# Nanobody mutations against UPF0235 protein PYRAB05010

The target is PYRAB05010, a small UPF0235 protein from Pyrococcus abyssi. The site spans a helical face, a neighbouring strand and nearby loops. Every structure and binding effect described here is computed, not measured.

Target sequence: MLKEVREGVILRVIVKPNARENSIEGIDEWRGRIKVNIKAQPVKGKANRELIKFLSNLFGAEVEILKGETSREKDVLVRGVNLEEVKRRLKL

Starting nanobody (VHH): QVQLVETGGGLVQPGGSLRLSCTASGFTFSEAYMRWVRQAPGKGLEWLSGISYGDGGTTYADSVKGRFTISRDNAKNTLYLQMNSLQPDDTAVYFCAASILDDDEDDPAGRTKDYWGQGTQVTVSS

Here is the predicted structure of the unmutated complex.
Amino acid sequence: MLKEVREGVILRVIVKPNARENSIEGIDEWRGRIKVNIKAQPVKGKANRELIKFLSNLFGAEVEILKGETSREKDVLVRGVNLEEVKRRLKL
Amino acid sequence: QVQLVETGGGLVQPGGSLRLSCTASGFTFSEAYMRWVRQAPGKGLEWLSGISYGDGGTTYADSVKGRFTISRDNAKNTLYLQMNSLQPDDTAVYFCAASILDDDEDDPAGRTKDYWGQGTQVTVSS
């Protein structure tokens, strides 16, 4: 669910929209994805913007959706960080 | 339209300090991921630091961690880079850059558009 690459770290996430607050809920062990609650409606542009902002603020880094723009299952790149930094900020 | 203007460059002696400013217009400043990038003579672009949306978190390249501090003043639409303990290999053109989330409803992918300033020269020499 975490992969270090030259540009940063790729997170495999599953997004749950319409939450009351943005949060890291935990790990979906069966899918191997990080569960992320997002306080935006599941209109794709809104949820994606909120996800990017939430993760960017959590890591202090630029975040980009690489795969799954129209899916709840997404691969996101967190730029300019290493795996240890990501694990520490996620508290996993 | 979108405009980023860097100021504060100049000549400084080794060990000295400079503060760079980047004044932004043409977009909602607090809704942009902001970063500093430099280009030394004959080299490619080197990312230095970024600061997230609003009053968000920051990151730094290892080469500047502990010496440089990024900050933003959203009321003044201004990004800052405080540079301490400057050395000759910090000599470069320093660029301000913004990543602005595309909010076009016809493109729901949450892609960003990047905008760059024209840069300001920093020279560290005896």

Residues are numbered sequentially along each chain, without an antibody scheme. In the starting binder, CDR1 E31 forms salt bridges with target R49 and K53, while binder Y33, R35 and S99 gather around target E62. CDR2 meets target S56, N57 and G60, and CDR3 L101 lies against target R49, I52 and K53. Each variant is made from and compared with the reference, the best design so far.

## E31D/A109G

E31D/A109G gives a slight predicted gain and becomes the reference. In CDR1, the shorter D31 keeps the salt bridge to target K53 but not to R49. In CDR3, position 109 gives up its packing against target E69, and the glycine only grazes the surface. These contacts do not explain the gain, and neither mutation can be credited alone.

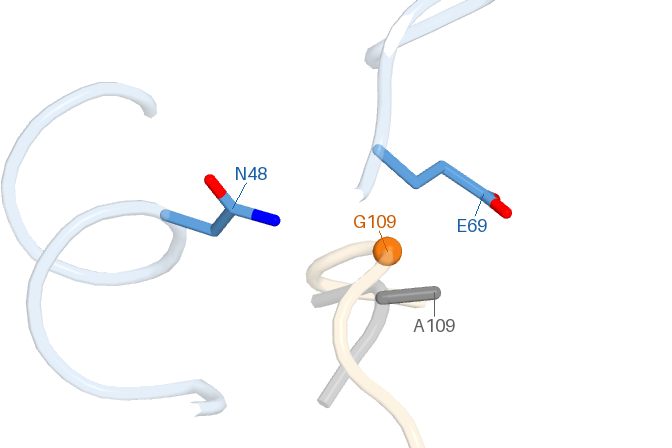
A109G, with the old side chain in gray, the new residue in orange and target N48 and E69 in blue. Here and below, any dashes link polar atoms that lie close in one sampled model; the text counts only contacts that most of the models share.

## G50S

With G50S, predicted affinity falls. This CDR2 glycine only brushes target G60, and the serine variant has no reliable pose. There may be little room for a side chain here, so glycine stays.

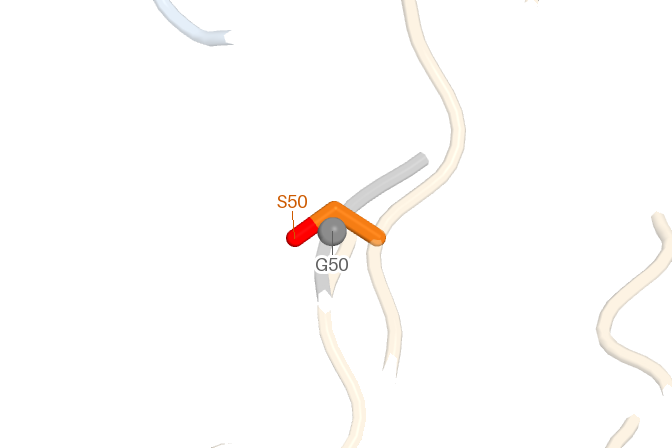
G50S, with no target residue close enough to draw.

## Y33R

Y33R brings a large predicted loss. The CDR1 tyrosine rests on target A61 and E62 and hydrogen-bonds to the backbone of G60. Arginine could in principle pair with E62, yet the variant cannot be placed with confidence, suggesting that the ring matters more than a complementary charge.

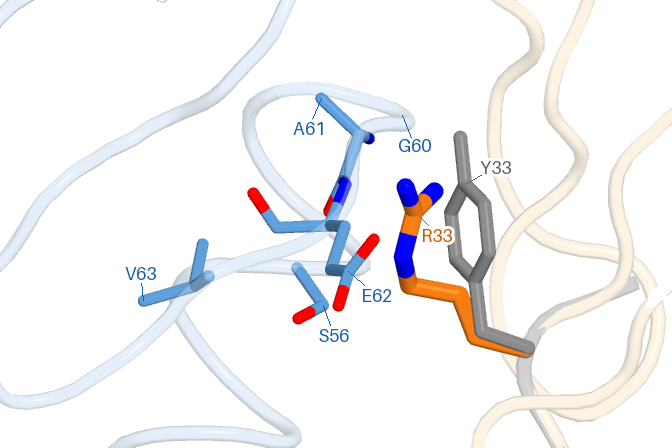
Y33R with target S56, G60, A61, E62 and V63.

## P108Y/G109Y

Predicted affinity falls with P108Y/G109Y. In CDR3, Y108 keeps the backbone hydrogen bond to target N48 and leans on K44, while Y109 takes over the packing against target E69. Elsewhere, binder S52 loses its hydrogen bonds to target N57 and gains one to A61. The two rings may shift CDR2 out of its preferred seat.

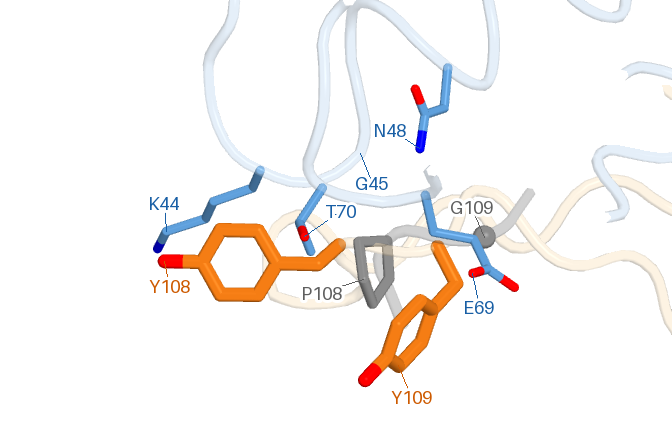
P108Y/G109Y with target K44, G45, N48, E69 and T70.

## D107N

D107N produces a predicted gain and is carried forward. Neither residue has a lasting target contact, but nearby binder G109 gains a backbone-to-backbone hydrogen bond with I65 in the target strand. Binder L101 trades contact with target I52 for R49, and binder R111 loses its salt bridge to target E69. Removing a charge from the very acidic CDR3 may help it settle against the strand.

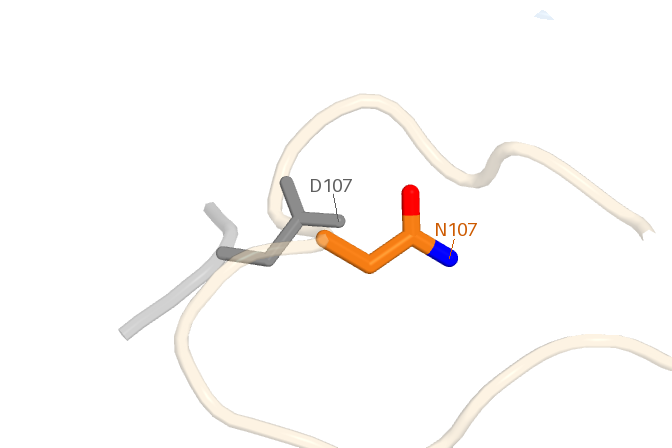
D107N, with no target residue within drawing range.

## G57A

G57A results in a predicted loss. The CDR2 glycine skims target N57 and G60, whereas alanine packs against N57 and bonds to it through the backbone. However, backbone hydrogen bonds from binder T58 to target R89 and from binder G109 to target I65 disappear. The added methyl group seems to improve local contact at the expense of the wider fit.

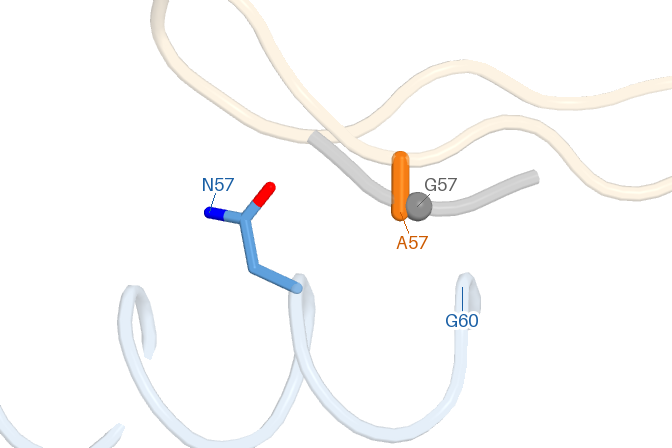
G57A with target N57 and G60.

## D102E/G109W

With D102E/G109W, predicted affinity falls sharply. In the reference CDR3, D102 only just reaches target R49, and G109 bonds to the backbone of target I65. The variant has no dependable pose. Tryptophan could crowd the approach to the strand, though its effect cannot be separated from that of D102E.

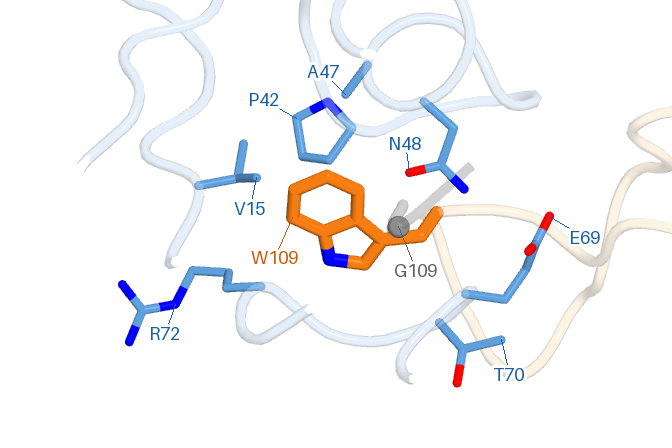
G109W, with the old binder laid onto the new pose, near target V15, P42, N48, E69 and R72.

## Y33K

Y33K causes a large predicted loss. Tyrosine covers target G60, A61 and E62 and bonds to the G60 backbone, while lysine leaves the pose uncertain. As with arginine, a flexible cation appears to be a poor substitute for a flat ring with a hydroxyl group.

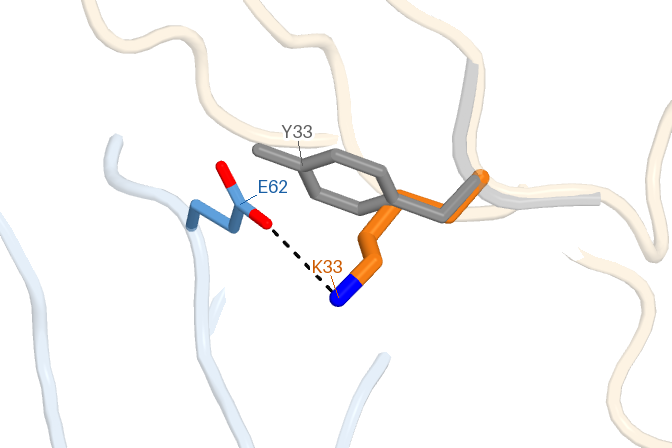
Y33K near target E62, with the old binder laid onto the new pose.

## K113R

Predicted affinity rises slightly with K113R, which joins the reference. The mutation preserves a positive charge in CDR3, and neither side chain touches the target consistently. The contacts offer no explanation.

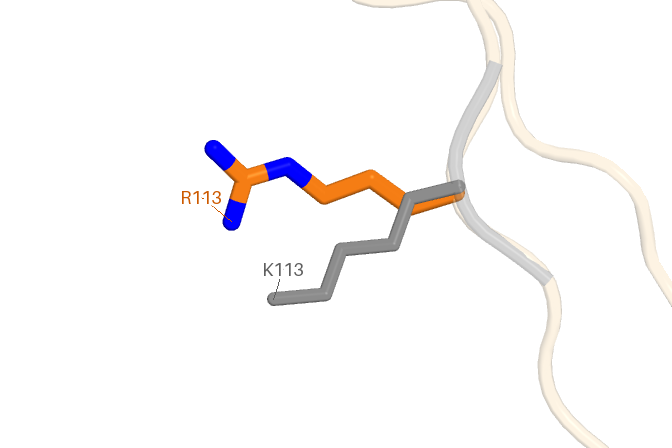
K113R, with no target residue near enough to show.

## T59Y/S99N

T59Y/S99N gives a large predicted loss. CDR2 T59 sits against target G60 and hydrogen-bonds to its backbone, while CDR3 S99 bonds to target E62. With both enlarged, no trustworthy pose emerges. Small hydroxyl side chains may suit these places, but either mutation could be responsible.

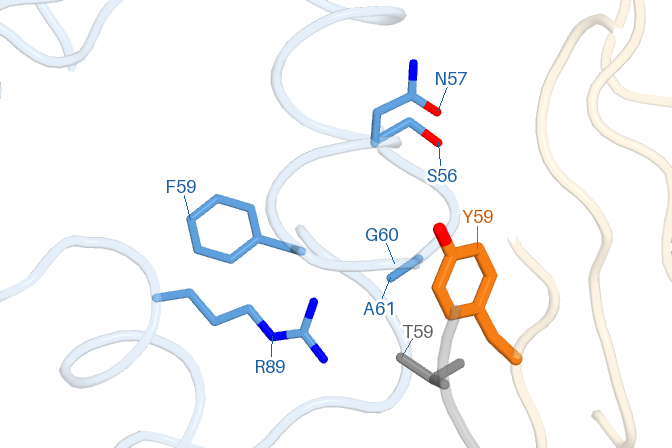
T59Y with target S56, N57, F59, G60, A61 and R89.

## G109A

G109A leaves predicted affinity about the same, and the reference keeps glycine. Alanine preserves the backbone bond to target I65 and adds packing against E69, while binder T59 loses its hydrogen bond to target G60. A methyl group is tolerated here, with no clear benefit.

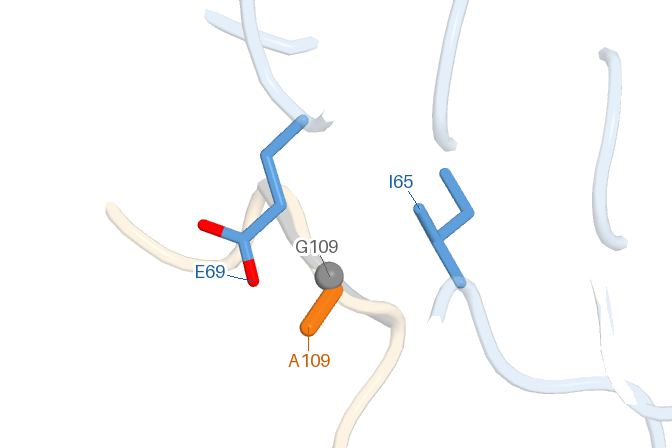
G109A with target I65 and E69.

## G56S/G110F

G56S/G110F leads to a predicted loss. In CDR2, serine makes as little contact with target N57 as glycine does. In CDR3, G110 lightly touches target I52 and V63, whereas F110 lies against I65 and E69. New contacts appear elsewhere, but binder S52 loses hydrogen bonds to target S56 and the N57 backbone, and binder S99 loses its bond to target E62. Those losses may outweigh the added packing, though neither mutation is tested alone.

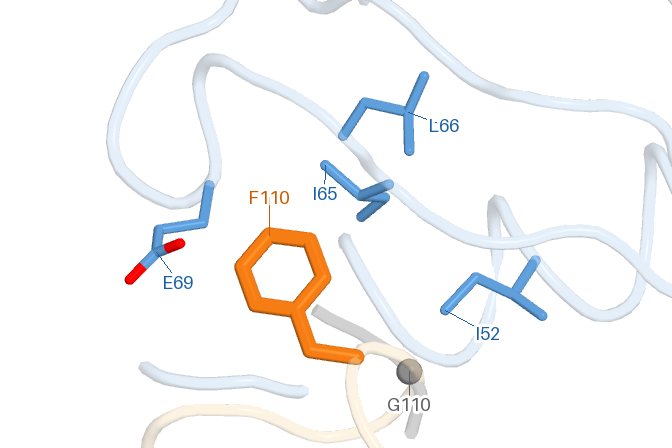
G110F with target I52, I65, L66 and E69.

## G57Q/L101E

Predicted affinity falls steeply with G57Q/L101E. In the current reference, binder G57 bonds backbone to backbone with target N57, and binder L101 rests on target R49, I52 and K53. The variant cannot be positioned reliably. Although glutamate complements the nearby charges, it probably fits poorly on isoleucine and the nonpolar stems of arginine and lysine. G57Q may also contribute, since even alanine is unfavourable there.

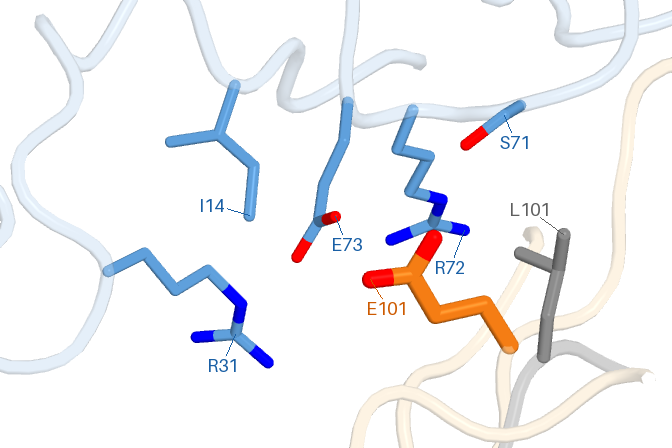
L101E, with the old binder laid onto the new pose, near target I14, R31, S71, R72 and E73.

## G109V

G109V brings a large predicted loss. Valine packs against target E69, but the backbone bond to I65 is gone, as is a salt bridge the reference makes between binder D31 and target R49. A new bridge from binder E105 to target K44 does not compensate. Valine branches close to the backbone, which may keep the loop from pairing with the strand.

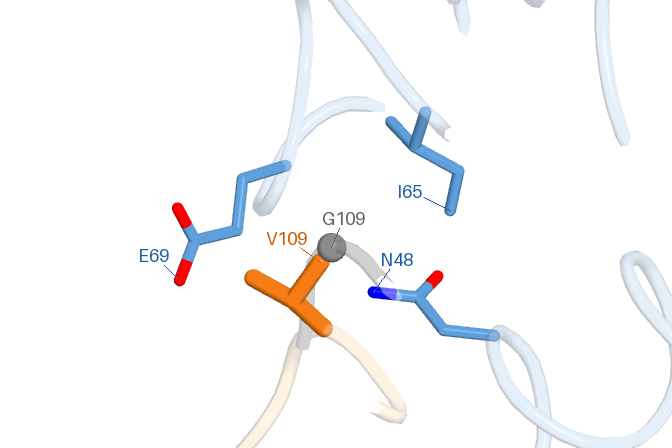
G109V with target N48, I65 and E69.

## P108Y

With P108Y alone, predicted affinity falls. Tyrosine retains proline's contacts with target N48 and E69 and extends over K44 and G45. Binder S52 loses contact with target N57, much as in P108Y/G109Y. Proline's compact, rigid ring may support a pose that suits both CDR3 and CDR2.

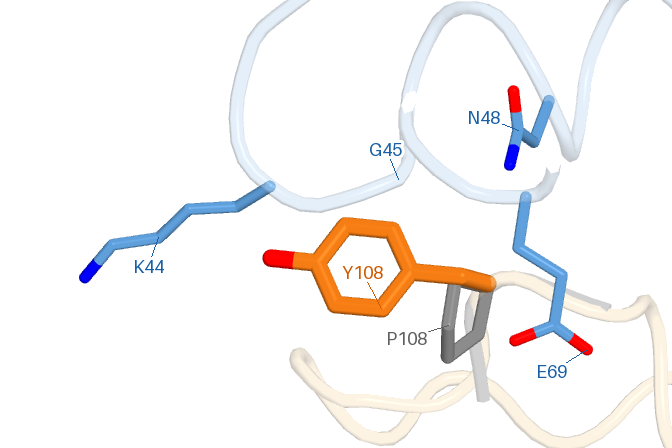
P108Y with target K44, G45, N48 and E69.

## L101Y

L101Y produces a large predicted loss. Leucine fits against target R49, I52 and K53 and bonds to R49 through its backbone, while the tyrosine variant has no convincing pose. This helical patch appears to prefer a moderately sized aliphatic side chain to a larger, more polar ring.

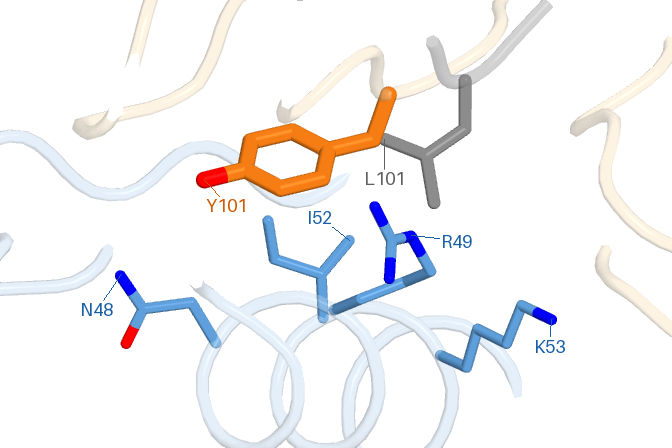
L101Y with target N48, R49, I52 and K53.

## G109Q

Predicted affinity falls with G109Q. Glutamine keeps the backbone bond to target I65 and adds packing and a hydrogen bond with E69, so the contacts do not explain the loss. Confining a long, flexible side chain may cost more than it returns.

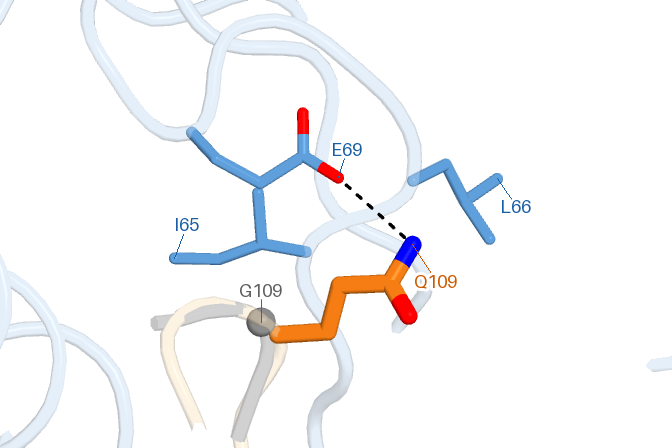
G109Q with target I65, L66 and E69.

## E31D/D107N/A109G/K113R

The best design carries E31D/D107N/A109G/K113R. It shows a large predicted gain over the start, and its interface is modelled with moderate confidence.

Final sequence: QVQLVETGGGLVQPGGSLRLSCTASGFTFSDAYMRWVRQAPGKGLEWLSGISYGDGGTTYADSVKGRFTISRDNAKNTLYLQMNSLQPDDTAVYFCAASILDDDEDNPGGRTRDYWGQGTQVTVSS

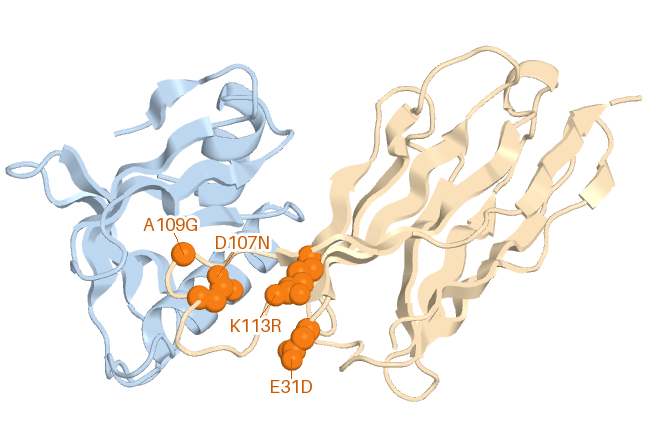
The final complex, with the target in pale blue, the binder in pale orange and side chains that differ from the start as orange spheres.

## What the target wants from a binder

On the target helix, the predictions favour a leucine at binder position 101, flanked by acids: binder D31 pairs with target R49 and K53, and binder D103 with R49. Around target G60 to E62, they favour binder Y33, supported by the charge of R35 and the small hydroxyl side chains of T59 and S99. Binder S52 supplies hydrogen bonds to target S56 and N57.

Along CDR3, they favour proline at 108 and glycine or alanine at 109, whose backbones meet target N48 and I65. Asparagine at 107 and, slightly, arginine at 113 help without steady contact.

The predictions argue against cations at binder position 33, tyrosine at 101 or 108, anything larger than alanine at 109, and the replacements tried for G50 and G57. Added bulk often makes new contacts while displacing existing hydrogen bonds, and predicted affinity is better served by keeping those bonds.